Designing an antibody Fv against NXNL2

The target is human nucleoredoxin-like protein 2 (NXNL2): MVDILGERHLVTCKGATVEAEAALQNKVVALYFAAARCAPSRDFTPLLCDFYTALVAEARRPAPFEVVFVSADGSSQEMLDFMRELHGAWLALPFHDPYRHELRKRYNVTAIPKLVIVKQNGEVITNKGRKQIRERGLACFQDWVEAADIFQNFSV

The starting Fv, with VH and VL each numbered sequentially, is: VH: QVQLVQSGAEVKKPGSSVKVSCKASGGTFSSWAIHWVRQAPGQGLEWMGEIIPIFGTADYNQRFKGRVTITADESTSTAYMELSSLRSEDTAVYYCARDGEYYDYAFDIWGQGTLVTVSS VL: DIVMTQTPLSLSVTPGQPASISCRSSQSLLYSDGETYLHWYLQKPGQSPQLLIYEVSNRFSGVPDRFSGSGSGTDFTLKISRVEAEDVGVYYCMQSTEWPYTFGQGTKLEIK

Structure prediction before any mutation:
Amino acid sequence: MVDILGERHLVTCKGATVEAEAALQNKVVALYFAAARCAPSRDFTPLLCDFYTALVAEARRPAPFEVVFVSADGSSQEMLDFMRELHGAWLALPFHDPYRHELRKRYNVTAIPKLVIVKQNGEVITNKGRKQIRERGLACFQDWVEAADIFQNFSV
Amino acid sequence: QVQLVQSGAEVKKPGSSVKVSCKASGGTFSSWAIHWVRQAPGQGLEWMGEIIPIFGTADYNQRFKGRVTITADESTSTAYMELSSLRSEDTAVYYCARDGEYYDYAFDIWGQGTLVTVSS
Amino acid sequence: DIVMTQTPLSLSVTPGQPASISCRSSQSLLYSDGETYLHWYLQKPGQSPQLLIYEVSNRFSGVPDRFSGSGSGTDFTLKISRVEAEDVGVYYCMQSTEWPYTFGQGTKLEIK
């Protein structure tokens, strides 16, 4: 994950700061582009939370999976409220980090919500993560982890 | 259901500007790209640019560099395209179109078109 | 810019007969995500364009199954298995793999 997030900092929903490299290494990473005032984002976020919780938070052996929220909210408070209300225990780019806009352009995000699944080097596994979760549920993660070619030792 | 309704036809003189509106209903205006495409009489389609209202940024076809401005007003669910320094070659029907949720980078909803006539 | 070239520019077809329209791009339309952003639109007389086929071969909602798309890389084809009167109009291919988005010059379909 170093290639696209480098030595940047990410934030948790509780406001703690973590180093992107340490938090994301050897994981399948989902870049989640969304905003609180977008009704489809509010509809999808709980489904993503259930997906993440099953793979990571409540799994006996957590899957190598992490979500990085890339907010399109209008203020830091809107972003924080959205995360507190509907998000799982994943990570986000800080609201004031202008890299949010660079990632949107890099992955050609023209509509939200958007879930882009990427390898460690930032290459796209799929830009249809939302659709795949809706249609296949947890089963889609096995395809992502195989495409990412990372160490597998988890239970779903 | 999502609809895009554009402002009415306009007749303009060379050197002036035109601003065409595109009002969305029945959907989440802010989260979608709105594109502008024009069609000169008897000619094909030409992409002019886009805006994603929630990001507040627009991107343009370099062919129109400096002459086109695309904006959006989330409170009214309306996008605007302004073309300045009009020439007779700018006579065309101007369409707005939506980039669909599951049809990434394809235009699934189009406005009815706005004829702009630039008379010399 | 990616140049999109359609052939033929005009096509006159007896009702019930097949039609085929070719679209060629000046460079590959395969994007880094493994998808190909080549789409087909129909503009019926006096109307706005409407989406027919997205991402090479996927029919848009409500489009009859007599329409099919195929191709890869730089060569793409739209086929109509049996042309009907309501199919008249101008057909455009469009690429959205890179900015600026570009259209083919159009293929006018007429009924003999």

All structures and binding effects described here come from computed predictions, and none has been measured.

Trial 1 makes VH S31V in the starting design, the first baseline. The model finds the two equally unlikely to bind. Neither settles into a reliable position on the target, so there are no contacts to compare, and VH Ser31 stays.

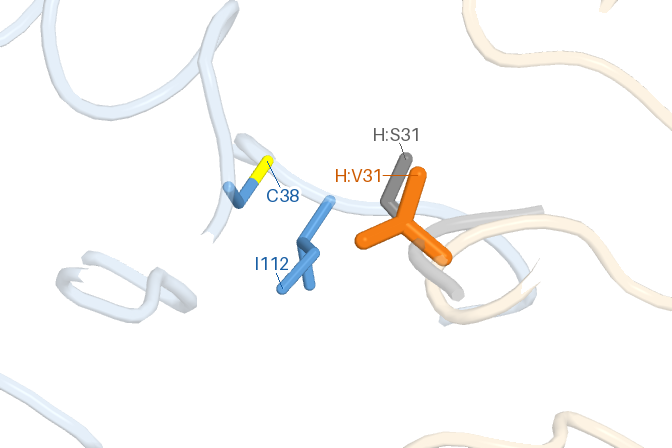
VH S31V near target Cys38 and Ile112, with the old side chain in gray, the new one in orange and target residues in blue. Dashes in these pictures mark polar contacts in a single prediction; some don't hold up in repeat predictions, and the text doesn't count them.

Trial 2 pairs VH W32Y with VL Y31W. Predicted affinity is higher, and both enter the baseline. The Fv now takes a defined position, with VH Tyr32 against target Ala111, while VL Trp31 finds no lasting partner. The smaller ring at VH 32 may fit more easily, though neither mutation is tested alone.

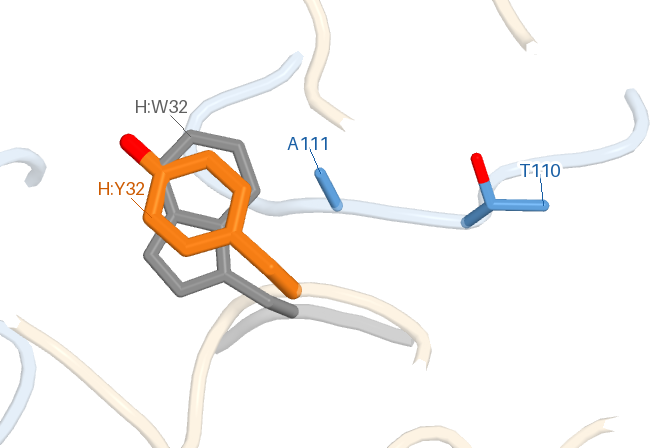
VH W32Y with target Thr110 and Ala111.

Trial 3 combines VH S30D, I54W and G100S with VL W31Y. The set is expected to enhance affinity and becomes the baseline. Where VH Ile54 met target Arg37 and Ile112, the larger tryptophan spreads over Ala72, Arg104 and Val109 through Ile112, and hydrogen-bonds to the Thr110 backbone. VH Asp30 reaches the oppositely charged target Arg37. VH Ser100 grazes target Ala111, and VL Tyr31 grazes target Asn108. These gains may outweigh the losses, which include the salt bridge from VH Asp59 to target Lys105.

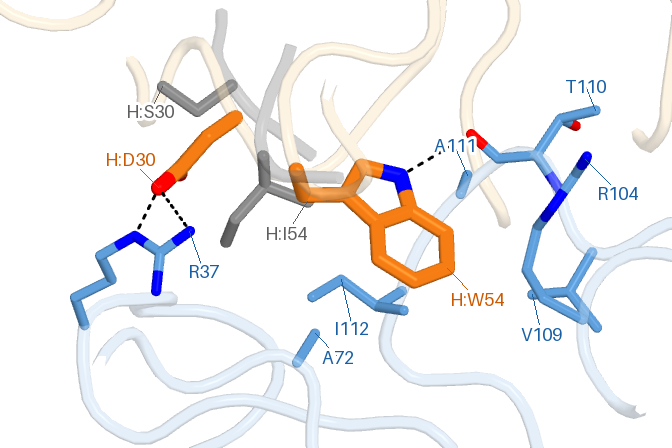
VH I54W and S30D with target Arg37, Ala72, Arg104 and Val109 through Ile112.

Trial 4 makes VH W54I and T57E. Predicted affinity is far lower, and the baseline stands. The model can no longer place the Fv reliably. Isoleucine gives up the broad indole surface, and glutamate puts a charge where VH Thr57 only brushed target Arg104. VH Ile54 supported a defined complex earlier, so its effect probably depends on the residues around it.

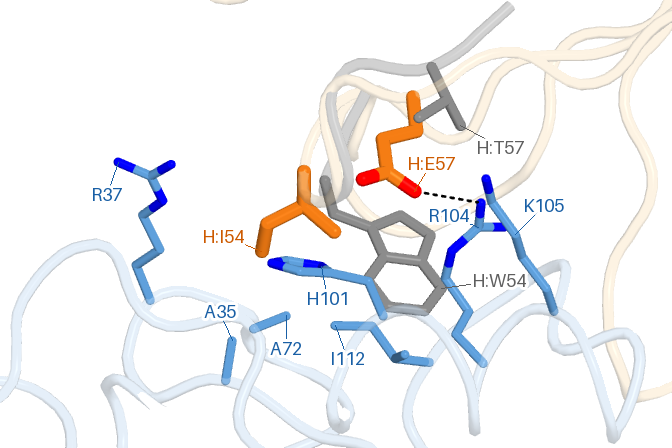
VH W54I and T57E with target Arg37, Ala72, His101, Arg104 and Ile112.

Trial 5 tries VH D30S, A33G and W54L. By the model, this design is far less likely to bind, and it is dropped. No dependable complex emerges. In the baseline, VH Ala33 rests against target Thr110 and pairs with it backbone to backbone. Glycine could loosen that pairing, but its effect cannot be separated from the loss of the VH Asp30 and Trp54 side chains.

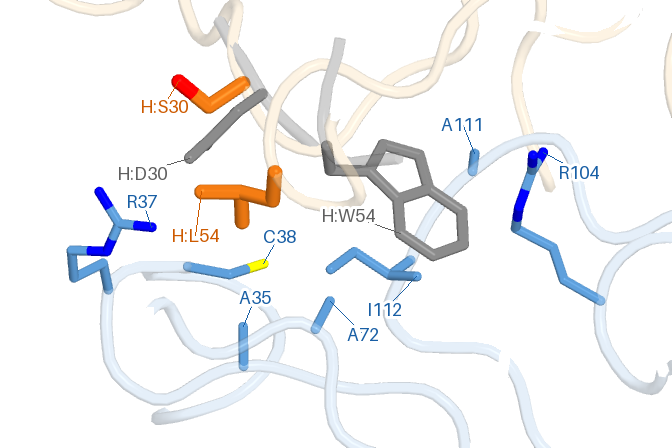
VH W54L and D30S with target Arg37, Ala72, Arg104 and Ile112.

Trial 6 brings together VH D30Y, VH W54I and VL Y37N. They are expected to reduce affinity sharply and are not kept. The binding position is again uncertain. Besides shrinking VH 54, the set removes an acid beside target Arg37 and the VL Tyr37 side chain that hydrogen-bonded to target Asn127. Asparagine may be too short to span that gap.

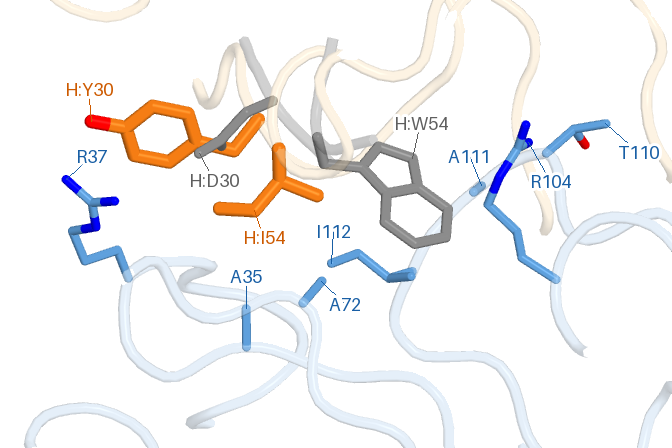
VH W54I and D30Y with target Arg37, Ala72, Thr110 and Ile112.

Trial 7 introduces VH S31Y, W54T and S100Y. Predicted affinity falls steeply, leaving the baseline unchanged. With no trustworthy complex, the cause is open. Threonine offers much less nonpolar surface than tryptophan, and the new rings might crowd the area where VH Ser31 pairs with the backbone of target Ile112.

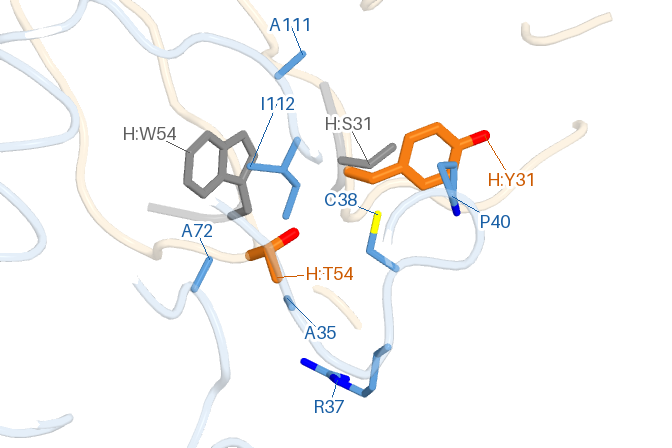
VH W54T and S31Y with target Arg37, Cys38, Pro40, Ala111 and Ile112.

Trial 8 makes VH D30S, W54I, D104E and Y105W. The result is more likely to bind, by the model, and becomes the baseline. VH Trp105 keeps the tyrosine's contacts with target Asn108 and Thr110, including the hydrogen bond to the Asn108 backbone, and extends to Asn127. VH Ile54 nestles among target Ala35, Arg37, Ala72 and Ile112, while VH Tyr32, Phe55 and Asp59 regain target Ala111, Ile112 and Lys105, respectively. VH Ser30 lets go of target Arg37, and VH Glu104 holds target Lys114 but not Lys128. Tryptophan is therefore dispensable at VH 54 here, perhaps because the larger ring at VH 105 compensates.

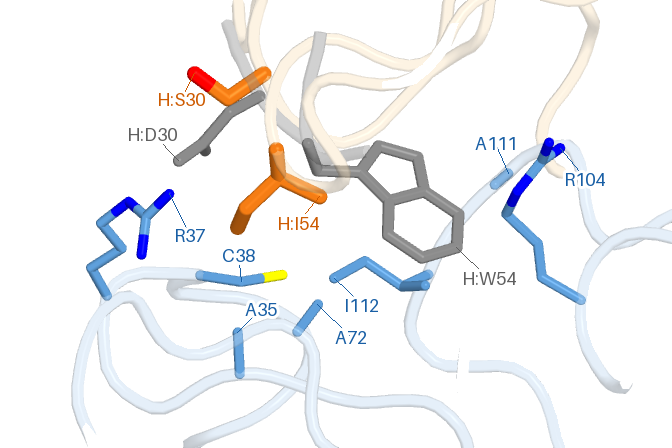
VH W54I and D30S with target Ala35, Arg37, Ala72 and Ile112.

Trial 9 combines VH E104D with VL W99Y and Y101W. Predicted affinity is slightly lower, so none is carried forward. VH Asp104 adds a salt bridge to target Lys128, and VL Tyr99 engages target Asn108 much as the tryptophan did. VL Trp101, however, loses the tyrosine's hydrogen bond to that asparagine, which may help offset the added charge pairing.

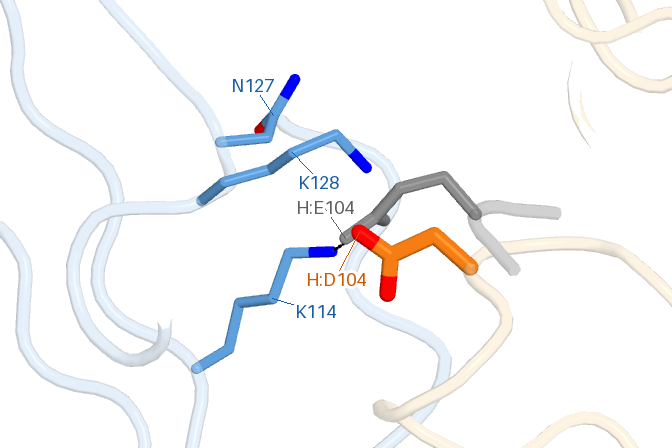
VH E104D with target Lys114, Asn127 and Lys128.

Trial 10 tests VH D99T and W105T. The pair is expected to reduce affinity greatly and is discarded. The Fv has no clear position afterward. Both original side chains lay against target Thr110, with VH Asp99 hydrogen-bonding to it and VH Trp105 also covering target Asn108 and Asn127. Small, branched threonines probably cannot fill those roles, although either mutation could account for most of the loss.

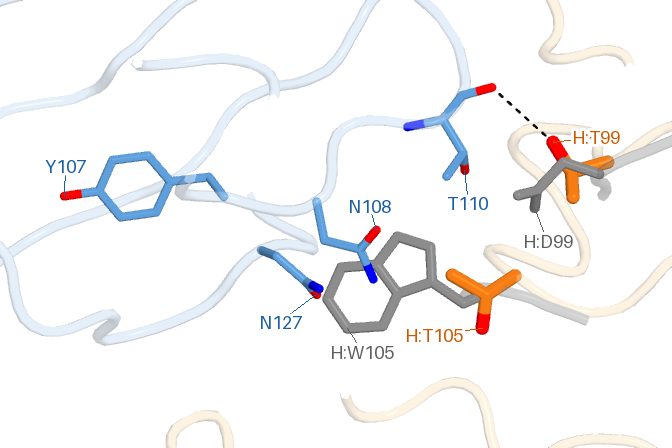
VH W105T and D99T with target Tyr107, Asn108, Thr110 and Asn127.

Trial 11 makes VH E50V and E104D. Predicted affinity is about the same, and the baseline stays. VH Glu50 only skimmed target Arg104, Asn108 and Thr110, so valine gives up little by withdrawing. VH Asp104 pairs with target Lys128 and Lys131 in place of Lys114. New contacts with target Pro40 may balance lost polar links to Arg104 and Lys105.

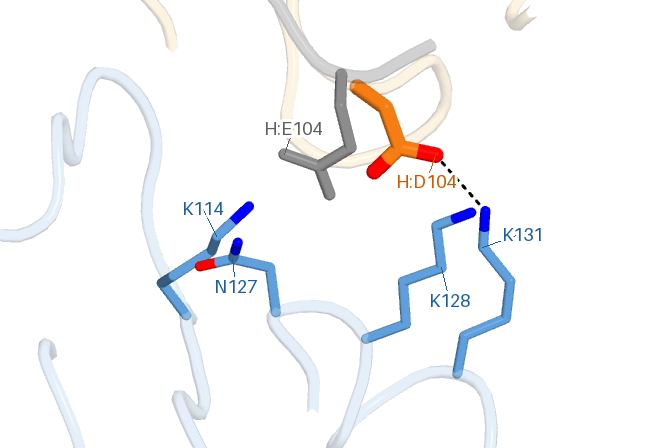
VH E104D with target Lys114, Asn127, Lys128 and Lys131.

Trial 12 changes CDR-H3 with VH Y102E, Y103G and E104D. Predicted affinity is far higher, and all three join the baseline. VH Asp104 forms salt bridges with target Lys114 and Lys128, where glutamate reached only Lys114, and VL Glu35 also meets target Lys128. The same bridges appeared in trial 9 without a net gain, so contacts alone do not explain so large a change. Neither tyrosine held the target firmly, nor do the replacements. Shedding the rings may let the loop settle, while extra negative charge may suit this basic patch.

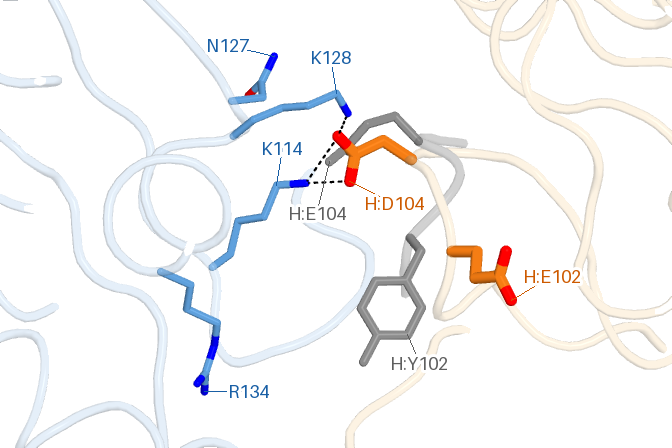
VH E104D and Y102E with target Lys114, Asn127, Lys128 and Arg134.

Trial 13 pairs VH G103S with VL W99Y. The model makes this variant less likely to bind, and it is set aside. VL Tyr99 still touches target Asn108, but lacks the tryptophan's hydrogen bond to it and its reach to Lys105. VL Tyr101 also loses its bond to target Asn108. Since VH Ser103 makes no stable contact, the looser hold on that asparagine is a plausible cause, though serine could also alter the loop.

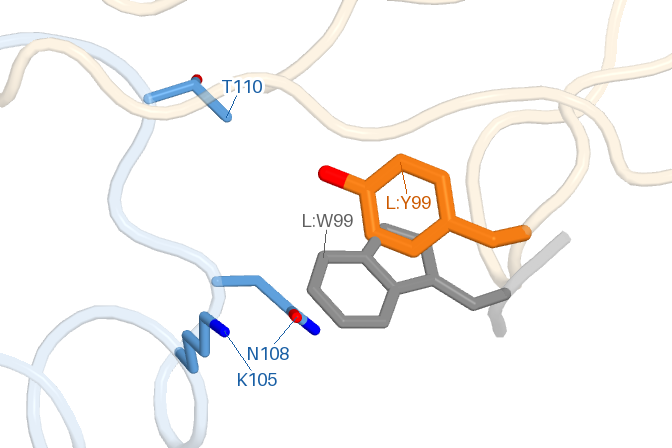
VL W99Y with target Lys105, Asn108 and Thr110.

Trial 14 makes VH I54V alone. Affinity is expected to change little, and isoleucine is retained. Valine keeps target Ala72 and Ile112, touches Cys38 and uses its own backbone to hydrogen-bond to Arg37. This patch appears to accept either branched, nonpolar side chain.

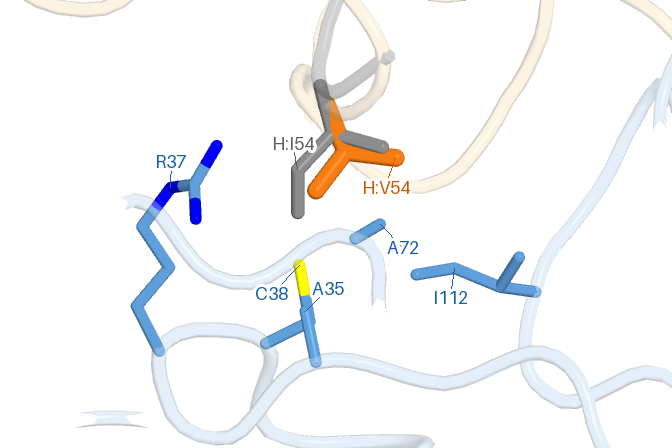
VH I54V with target Ala35, Arg37, Cys38, Ala72 and Ile112.

Trial 15 tries VH G27Y. By the model, it is about as likely to bind as the baseline, which stands. Neither residue engages the target consistently. Neighboring VH Thr28 picks up target Cys38 and Pro40 while VH Phe55 leaves target Phe33, shifts that bring no evident net benefit.

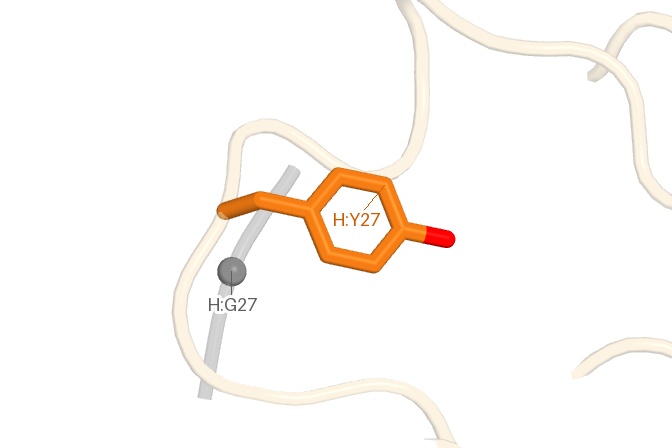
VH G27Y, with no target residue close enough to be drawn.

Trial 16 introduces VH E101G and G103S. They are expected to reduce affinity slightly and are not adopted. VH Ser103 now lies against target Asn127 and Lys128 and bonds to the Asn127 backbone, VH Gly101 brushes target Ala111, and VH Glu102 pairs with target Arg130. Against this, VH Asp104 loses target Lys128 and VH Phe55 loses target Phe33. The new contacts may be worth less than the lost ones.

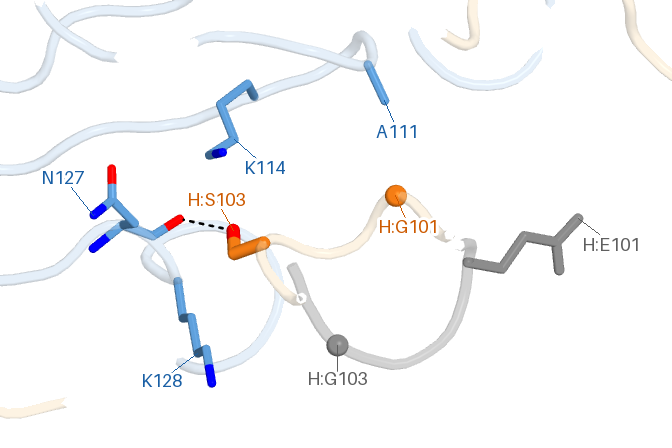
VH G103S and E101G with target Ala111, Lys114, Asn127 and Lys128, the old binder laid onto the new pose.

Trial 17 makes VH S100T. Predicted affinity is essentially unchanged, so serine stays. Threonine just reaches target Ala111. Target Lys114 exchanges its salt bridge with VH Asp104 for hydrogen bonds to the backbone of VH Glu102 and Gly103, apparently a roughly even trade.

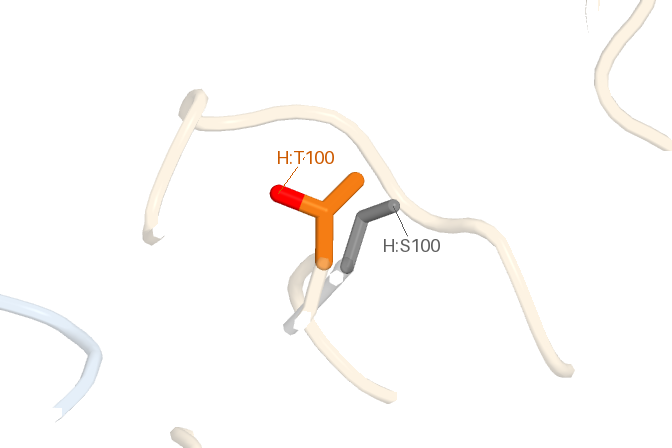
VH S100T, with no target residue near enough to be shown.

Trial 18 combines VH T28D and I52L. The pair is expected to enhance affinity and becomes the baseline. VH Leu52 sits against target Arg104 and Thr110 as isoleucine did, and VH Asp28 lightly touches target Cys38 and Pro40, where threonine had no steady partner. The VH Thr57 backbone gains a hydrogen bond to target Arg104 and VH Asp59 meets target Lys105, while some packing on target Ile112 is lost. Leucine's different branching may reseat CDR-H2, but the two mutations are not separated.

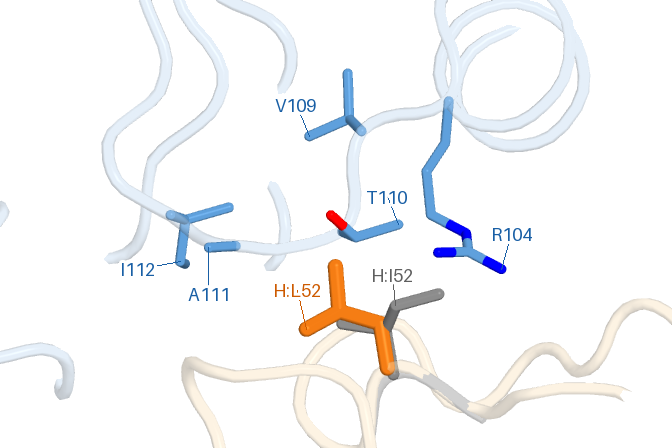
VH I52L with target Arg104 and Val109 through Ile112.

The best design overall comes from trial 18, with far higher predicted affinity than the start. It carries VH T28D, W32Y, I52L, G100S, Y102E, Y103G and Y105W with the original VL: VH: QVQLVQSGAEVKKPGSSVKVSCKASGGDFSSYAIHWVRQAPGQGLEWMGEILPIFGTADYNQRFKGRVTITADESTSTAYMELSSLRSEDTAVYYCARDSEEGDWAFDIWGQGTLVTVSS VL: DIVMTQTPLSLSVTPGQPASISCRSSQSLLYSDGETYLHWYLQKPGQSPQLLIYEVSNRFSGVPDRFSGSGSGTDFTLKISRVEAEDVGVYYCMQSTEWPYTFGQGTKLEIK

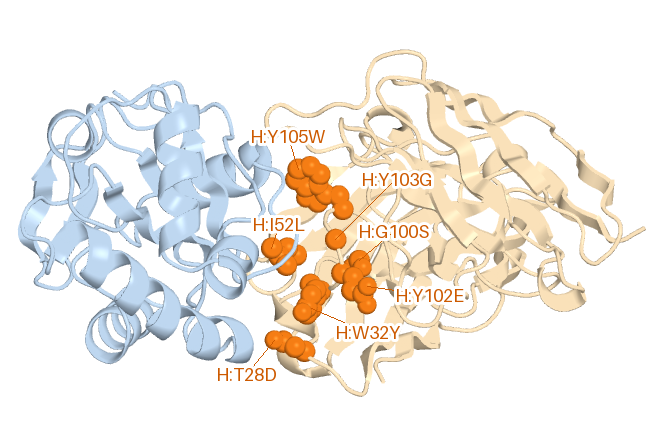
The whole final complex, with the target in pale blue, the binder in pale orange and side chains that differ from the start as orange spheres.

The predictions favor a binder built around the target loop from Asn108 to Ile112. Small VH Ser31 and Ala33 pair with its backbone, VH Tyr32 covers target Ala111, and VH Asp99 hydrogen-bonds to target Thr110. Aromatic side chains that can also hydrogen-bond surround target Asn108: tryptophan at VH 105 and VL 99, and tyrosine at VL 101.

Beside that loop, the model favors nonpolar CDR-H2 side chains: leucine at VH 52, isoleucine or valine at VH 54, and VH Phe55 against target Phe33, Ser71 and Ala72. Acids suit the basic residues around the site, with VH Glu50 and Asp59 at target Arg104, VH Glu74 at target Arg37, VH Asp104 at target Lys114 and Lys128, and VL Glu55 also at target Lys128. Glutamate and glycine at VH 102 and 103, introduced along with VH Asp104, are preferred to tyrosines despite making no steady contact.

The predictions argue against shrinking VH 99 and 105 together, weakening the hydrogen bonds to target Asn108, or adding bulk or flexibility around the backbone pairing. Both variants with serine at VH 103 also fall behind. These warnings come from combined mutations, and VH 54 shows that the same substitution can belong to a better or a worse design depending on what accompanies it.